# Substitutions in a nanobody against a Fipvunavirus SprT-like protein

The target, a SprT-like domain-containing protein from Fipvunavirus: MFYKKIHRLPIYDSHLFQVIVGDETDKINKAINQNQEDYFASCWRNSHGPRRLKCITIVLDPTDKNNLITAGIIAHECIHAKNMLFEKIGFKPKVDNDEAEAYFMEYLVNYVTDFVNKVREKEATLKDKKDGDTRE

The starting binder, a nanobody (VHH): QVKLQQSGGGLVQPGGSLRLSCAASESVSRIMTDGWYRQAPGNQRELVATIFLGRVPQYADSVKGRFTISRDNAKNTVYLQMNNLEPGDTAVYYCNLNLFAPPPSIDEYWGQGTQVTVSS

A model of the two together, with the target as the first chain:
Amino acid sequence: MFYKKIHRLPIYDSHLFQVIVGDETDKINKAINQNQEDYFASCWRNSHGPRRLKCITIVLDPTDKNNLITAGIIAHECIHAKNMLFEKIGFKPKVDNDEAEAYFMEYLVNYVTDFVNKVREKEATLKDKKDGDTRE
Amino acid sequence: QVKLQQSGGGLVQPGGSLRLSCAASESVSRIMTDGWYRQAPGNQRELVATIFLGRVPQYADSVKGRFTISRDNAKNTVYLQMNNLEPGDTAVYYCNLNLFAPPPSIDEYWGQGTQVTVSS
Repeated sequence: MFYKKIHRLPIYDSHLFQVIVGDETDKINKAINQNQEDYFASCWRNSHGPRRLKCITIVLDPTDKNNLITAGIIAHECIHAKNMLFEKIGFKPKVDNDEAEAYFMEYLVNYVTDFVNKVREKEATLKDKKDGDTRE
Repeated sequence: QVKLQQSGGGLVQPGGSLRLSCAASESVSRIMTDGWYRQAPGNQRELVATIFLGRVPQYADSVKGRFTISRDNAKNTVYLQMNNLEPGDTAVYYCNLNLFAPPPSIDEYWGQGTQVTVSS
């Protein structure tokens, strides 16, 4: 499988936020300009499209039999994405004034979780059509 | 529904200053970005300045060092202080507010626009 969702964050120095869900390593490597042998859960800085726009990409493989995409795994990758963005734009986190960071993390985690769940629903439907039997 | 009301535009001489205001109709929280955009006749709307998460201001190169974006949370108002104005700054200025909506959505709001004219 290879699914992606991408959108532009509404900040001046235009960043794209991309989520890739799948196991097609060659397609993932091409999409984020990497040369990895496999992926489970990771976060990357990459250039996107012919304009080479700045992009932050989370990669998740829900097909790994030994490892599950849990809320904790999603949160782990989202904190990397947040920190990559904050480093790039010069946002300095403060422990005693963190409510804005908390809202941003809530946004990122729910964005990724919603997309992962939509991919899972689509794959379940495709598996039912391939097997020709929905009784399990 | 948040509504944005702008004020503070007008006619000014080159080298002069103006402060634009953009007041929200209600107290807002969960702010992703505050922004100011401008549009001159015959041009596309362009970004002038933003504040990310109420803390990180960013500016277009053409206004750096002359313009300052700020927010007063007690007044639910974002400002654009424009100093050393040039004829090229003549445009309709729009404020923009992006709020974290019920996740994962973003609610976008725009002010009505205010004319700034820099003329000798």

The site was largely hydrophobic. On the target, helical residues L85, F86, I89, A100, Y103, F104 and Y107 were joined by loops carrying L9 to Y12, F91 and K94, while E106 and N110 offered polar groups. All three binding loops of the nanobody, CDR1 to CDR3, reached this surface. Numbering is sequential along each chain.

All structures and binding effects here were predicted by computation, and none was measured. Each step started from the current lead, the best design up to that point.

## Step 1: F100Y

F100, in CDR3, lay against target Y103, F104 and Y107. Modelling F100Y suggested essentially unchanged binding, and the starting design stayed. Tyrosine met the same aromatic residues, its hydroxyl apparently adding little.

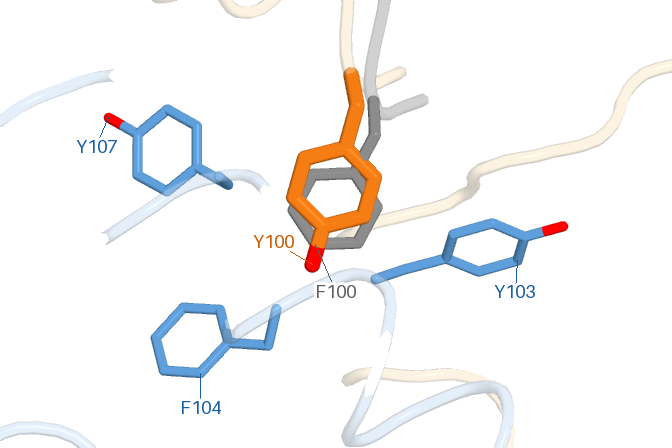
F100Y, with the old side chain gray, the new one orange and target Y103, F104 and Y107 blue. Throughout, dashed lines are the polar contacts of just the one model drawn; the discussion ignores those that don't recur across predictions.

## Step 2: Q58H/P104S

Q58 in CDR2 touched target Y12 and hydrogen-bonded to the D13 backbone; P104 in CDR3 rested on target N110 and Y111. Predicted binding improved, and both substitutions were kept. H58 traded the hydrogen bond for contact with target I89. S104 retained proline's partners, and the backbone of binder P103 bonded to target N110, perhaps because serine freed the loop. Neither substitution was tested alone.

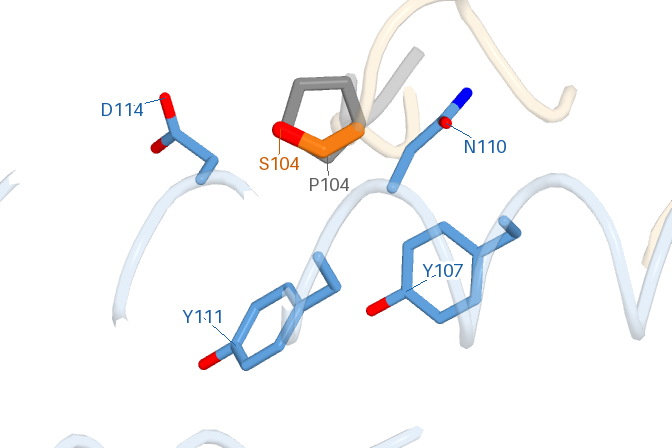
P104S beside target Y107, N110, Y111 and D114.

## Step 3: S104Y

S104 sat against target N110 and Y111. With S104Y, the binder was expected to bind much as before, so serine stayed. Tyrosine added a hydrogen bond to target D114, which may merely have replaced bonds to water.

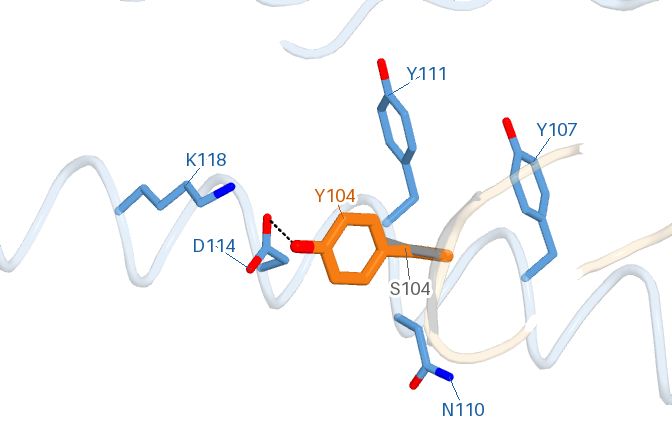
S104Y beside target N110, Y111 and D114.

## Step 4: M32F

M32, in CDR1, touched target L9 and P10. The prediction flagged a possible affinity gain, and M32F joined the current lead. Phenylalanine kept those partners and reached target I11 and F104. Its rigid ring probably filled the nonpolar space between loop and helix better than flexible methionine.

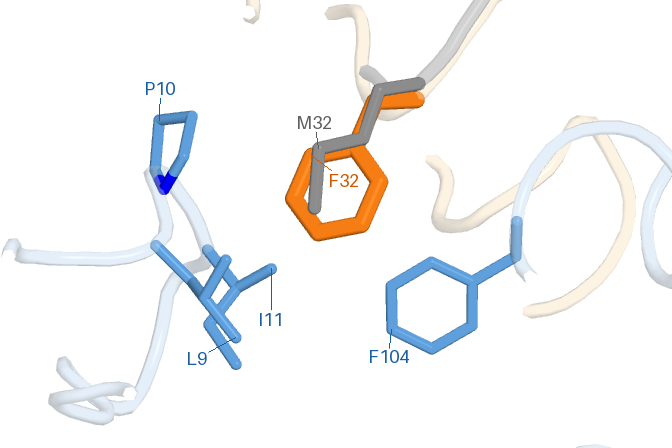
M32F among target L9, P10, I11 and F104.

## Step 5: F100Y/S105L

In CDR3, F100 contacted target Y103, F104 and Y107, while S105 only grazed Y107. Modelling suggested poorer binding, and the pair was dropped. Y100 hydrogen-bonded to target E106 and N110 but left F104, and L105 spread over target Y107, N110 and Y111. Binder F32 lost target L9 and I11, so the new contacts may have displaced more useful packing.

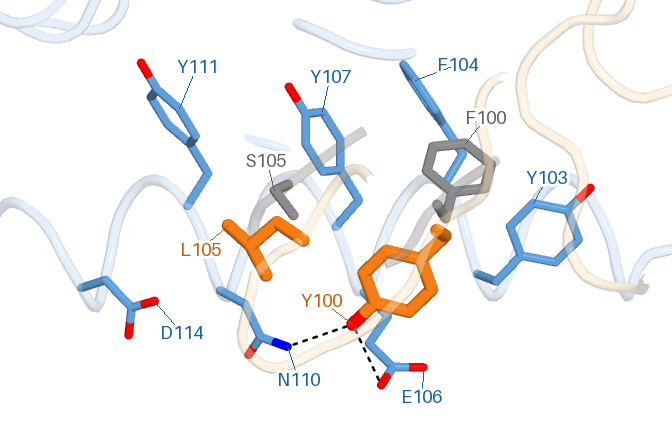
F100Y/S105L with target Y103, F104, E106, Y107, N110 and Y111.

## Step 6: L53I/R55Y

In CDR2, L53 met target F86, F91 and A100; R55 lay along target F91 and K94 and bonded to the K92 and N97 backbones. Computed binding deteriorated, and neither substitution was kept. I53 retained leucine's partners, while Y55 bonded to target N97 but lost K92 and K94. That loss, or isoleucine's different branching, could have been responsible.

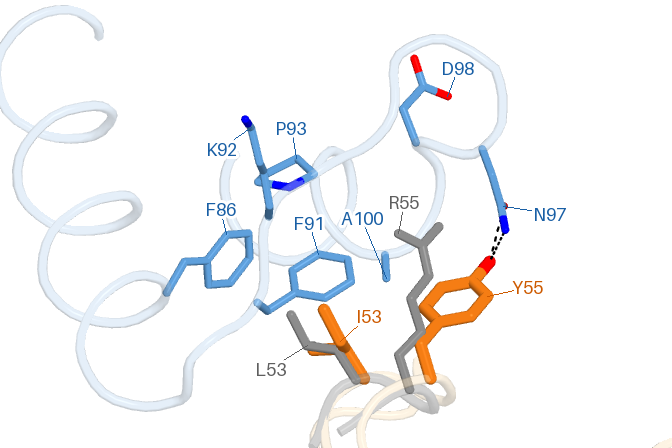
L53I/R55Y near target F86, F91, K92, N97 and A100.

## Step 7: F32Y/V56E

F32 nestled among target L9, P10, I11 and F104, and V56 in CDR2 touched target I89 and F91. The variant was predicted to bind far less readily and was set aside. Y32 lost target L9, E56 lost target I89, and binder T33 lost its bond to the target P10 backbone. Both substitutions put polar groups against nonpolar surface, where shedding water was probably costly.

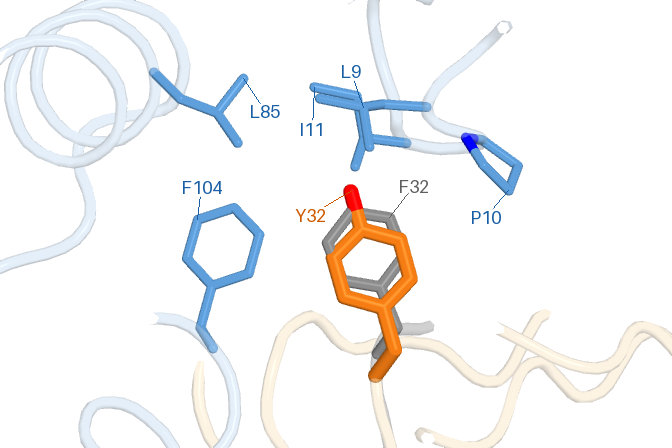
F32Y among target L9, P10, I11, L85 and F104.

## Step 8: S105T/I106V

In CDR3, S105 brushed target Y107, and I106 spanned target P10 and Y107. The calculation pointed to a possible affinity loss, leaving the current lead in place. T105 remained marginal, while V106 no longer reached target P10, suggesting that valine was too short.

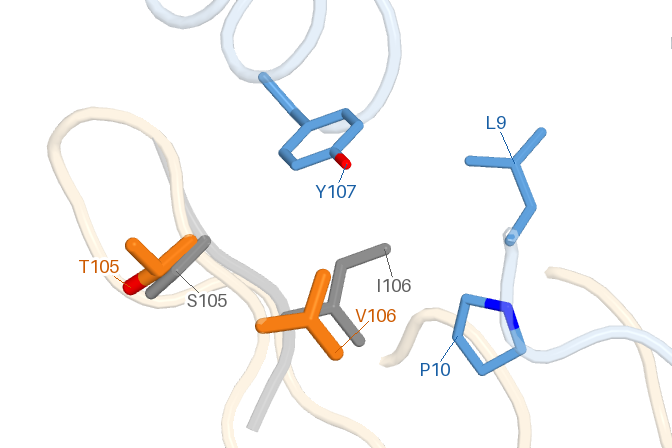
S105T/I106V near target L9, P10 and Y107.

## Step 9: L53I/V56A/S105D

L53 contacted target F86, F91 and A100, V56 met target I89 and F91, and S105 skimmed target Y107. Modelling suggested much poorer binding, and the set was discarded. The binder adopted a different pose, with I53 on target I11 and A56 lacking a stable partner. Weakened CDR2 packing may have released it, though the added charge could also have contributed.

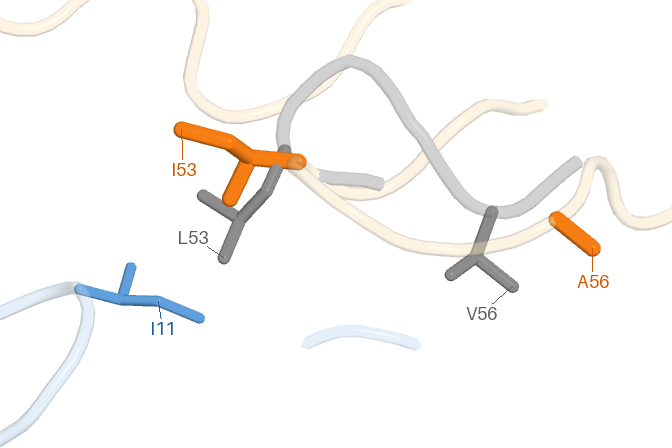
L53I/V56A near target I11, with the old binder laid onto the new pose.

## Step 10: F100I

F100 faced target Y103, F104 and Y107. Predicted binding after F100I remained comparable, and the current lead stood. Isoleucine kept the same partners, implying that nonpolar bulk could serve here without a ring.

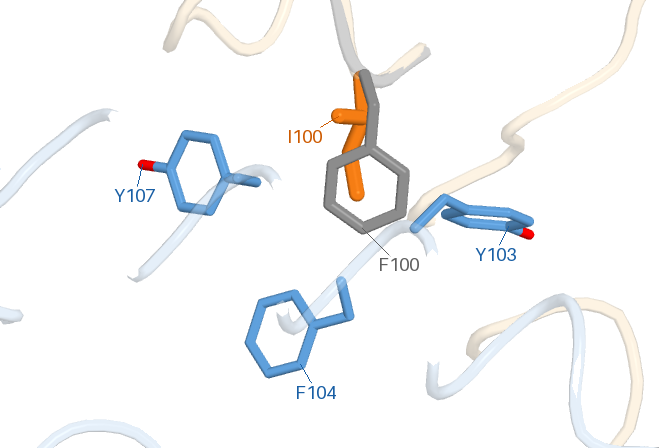
F100I against target Y103, F104 and Y107.

## Step 11: F32L/F100E

F32 linked target L9, P10 and I11 with F104, while F100 covered target Y103, F104 and Y107. The variant was expected to bind far less readily and was dropped. It could not be placed reliably, so contacts offered no explanation. A charge facing the aromatic patch and a smaller residue at 32 were both plausible liabilities.

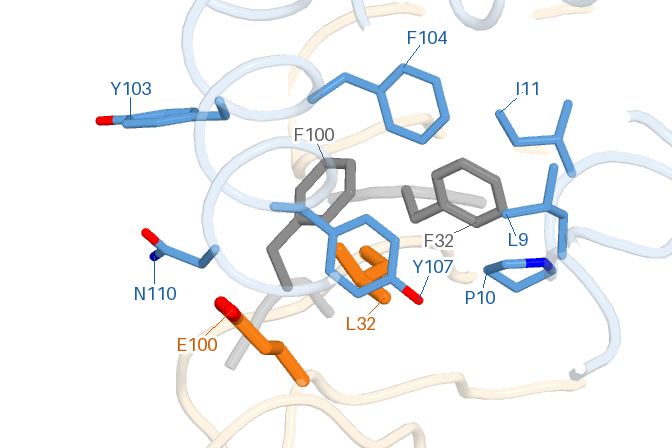
F32L/F100E with target P10, I11, Y103, F104 and Y107.

## Step 12: L53F/F100I/P102Y

L53 touched target F86, F91 and A100, and F100 touched target Y103, F104 and Y107; P102 in CDR3 scarcely reached target E106. The prediction signalled a possible affinity gain, and all three were carried forward. F53 added target I89, Y103 and F104, whereas I100 kept the same partners and Y102 stayed peripheral. Fuller packing by F53 was a likely reason, although it was not isolated.

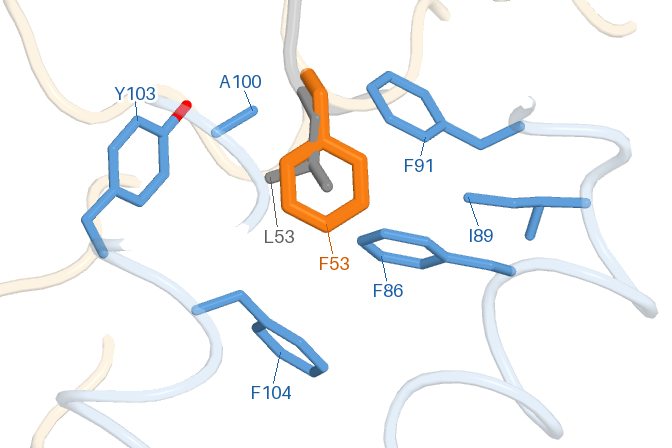
L53F among target F86, I89, F91, A100, Y103 and F104.

## Step 13: F52M/R55K/I100H

F52 in CDR2 lay on target I11, Y12 and I89; R55 met target F91 and bonded to N97; I100 faced target Y103, F104 and Y107. Modelling suggested much poorer binding, and none was kept. M52 lost target I11, K55 lost the bond to the target N97 backbone, and H100 brought a polar ring to unchanged neighbours. Any of these could have contributed.

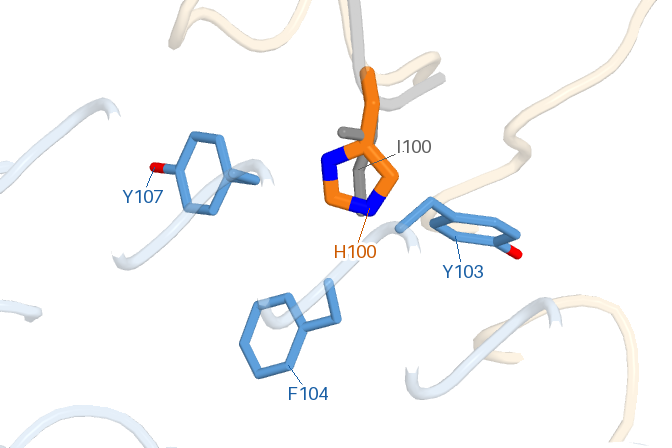
I100H against target Y103, F104 and Y107.

## Step 14: V56A

V56 rested on target G90 and F91. Computed binding after V56A deteriorated sharply, so valine stayed. Alanine found no lasting contact, the pose shifted, and binder T33 and R55 lost hydrogen bonds. Valine's small nonpolar contact apparently helped to seat the whole binder.

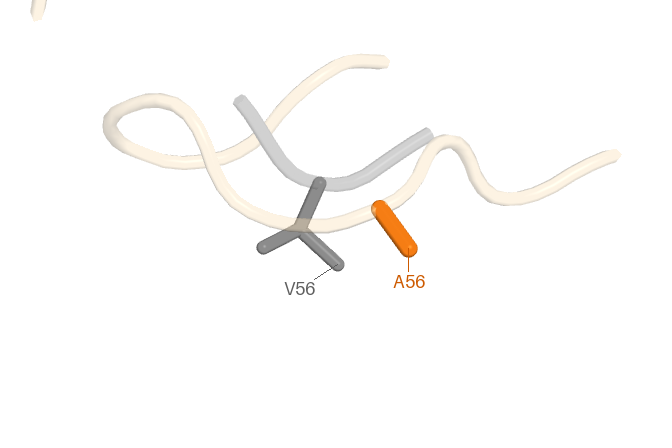
V56A, with the old binder laid onto the new pose and no target residue near enough to draw.

## Step 15: F53Y/I106F

F53 sat among target F86, I89, F91, A100, Y103 and F104, and I106 bridged target P10 and Y107. The variant was predicted to bind far less readily and was discarded. Y53 bonded to the target A100 backbone but lost I89, Y103 and F104. F106 added target H7 and L9, while binder F32 lost target L9 and L85. Either the hydroxyl or the added bulk may have disturbed the central packing.

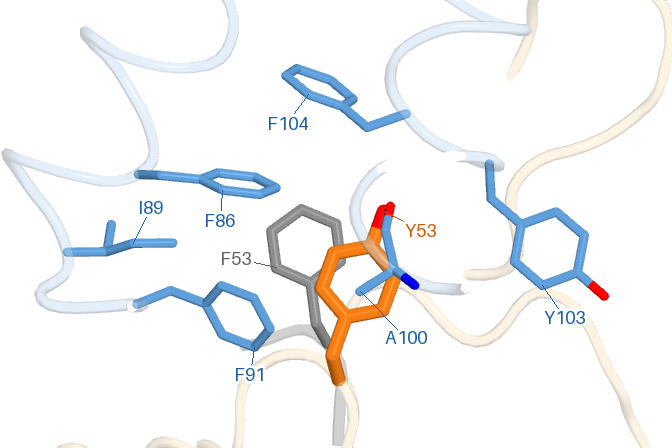
F53Y among target F86, I89, F91, A100, Y103 and F104.

## Step 16: R30I/F32H

R30 in CDR1 lay on target Y103 and formed a salt bridge with E106; F32 contacted target L9, P10, I11, L85 and F104. The calculation flagged a possible large affinity loss, and the pair was dropped. No dependable pose emerged to explain it, but removing the salt bridge and putting a polar ring in a hydrophobic space could both have hurt.

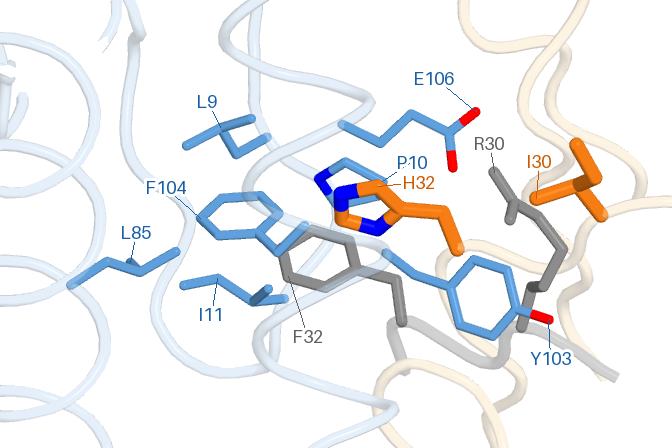
R30I/F32H with target P10, I11, L85, Y103, F104 and E106.

## Step 17: F52Y/R55D

F52 touched target I11, Y12 and I89, while R55 met target F91 and bonded to N97. Modelling suggested better binding, and both entered the current lead. Y52 preserved the ring's packing and bonded to the target Y12 backbone. D55 kept target F91 and exchanged the N97 bonds for a salt bridge with K94. Each new polar group found a partner, which may explain the joint gain.

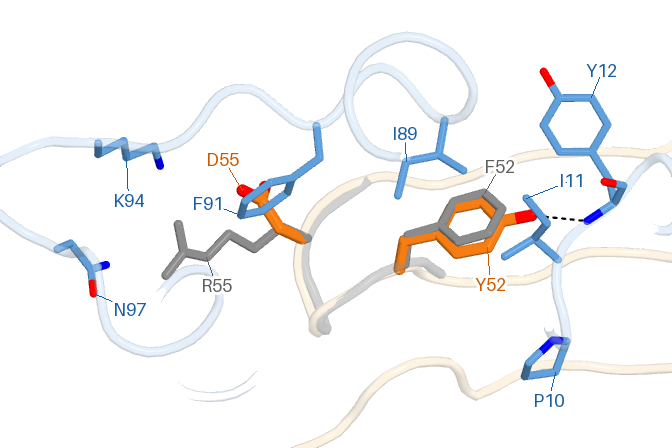
F52Y/R55D with target I11, Y12, I89, F91, K94 and N97.

## Step 18: F32L

F32 lay against target P10, I11, L85 and F104. Predicted binding after F32L deteriorated, and phenylalanine stayed. Leucine reached only target P10. As with methionine, nonpolar character seemed insufficient without the ring's size and shape.

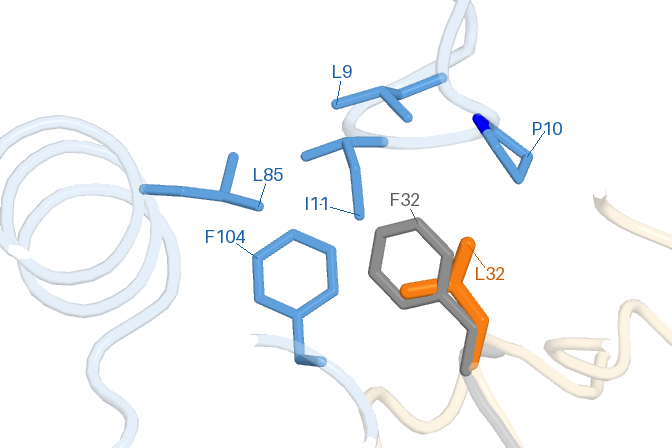
F32L among target L9, P10, I11, L85 and F104.

## The design carrying M32F/F52Y/L53F/R55D/Q58H/F100I/P102Y/P104S

The best design overall came from step 17. Its interface was modelled with confidence, and its predicted binding was far better than at the start.

Its sequence: QVKLQQSGGGLVQPGGSLRLSCAASESVSRIFTDGWYRQAPGNQRELVATIYFGDVPHYADSVKGRFTISRDNAKNTVYLQMNNLEPGDTAVYYCNLNLIAYPSSIDEYWGQGTQVTVSS

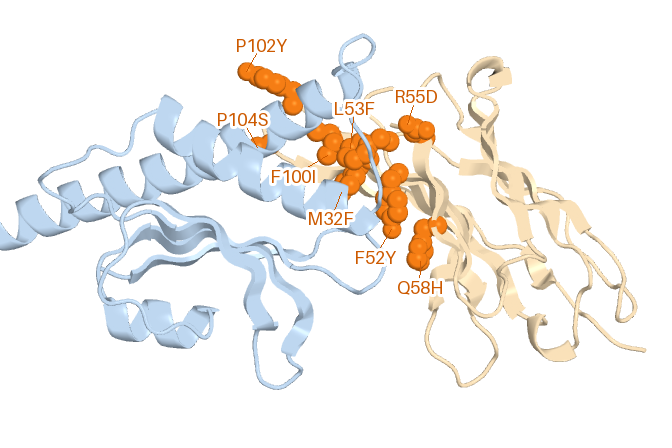
The final complex, with the target pale blue, the binder pale orange and side chains that differ from the start as orange spheres.

## What the target wanted from a binder

The predictions favored a hydrophobic centre, with phenylalanine at binder positions 32 and 53, both reaching target F104. Valine at 56 supported it against target F91, as did phenylalanine or isoleucine at 100 on the aromatic helix face and isoleucine at 106 between target P10 and Y107. Single substitutions gave the clearest evidence for the importance of F32 and V56.

Polar groups were favored where they found partners while preserving packing: Y52 with the target Y12 backbone, D55 with target K94, and the original R30 with target E106. These assignments rested on combined substitutions. Binder position 104 accepted either serine or tyrosine.

The predictions disfavored smaller side chains at binder positions 32 and 56. They also disfavored combinations that shortened 106, added polarity at 32, 53 or 56, or placed glutamate or histidine at 100. Designs that gained hydrogen bonds while giving up central packing at both 32 and either 53 or 100 were predicted to bind less well.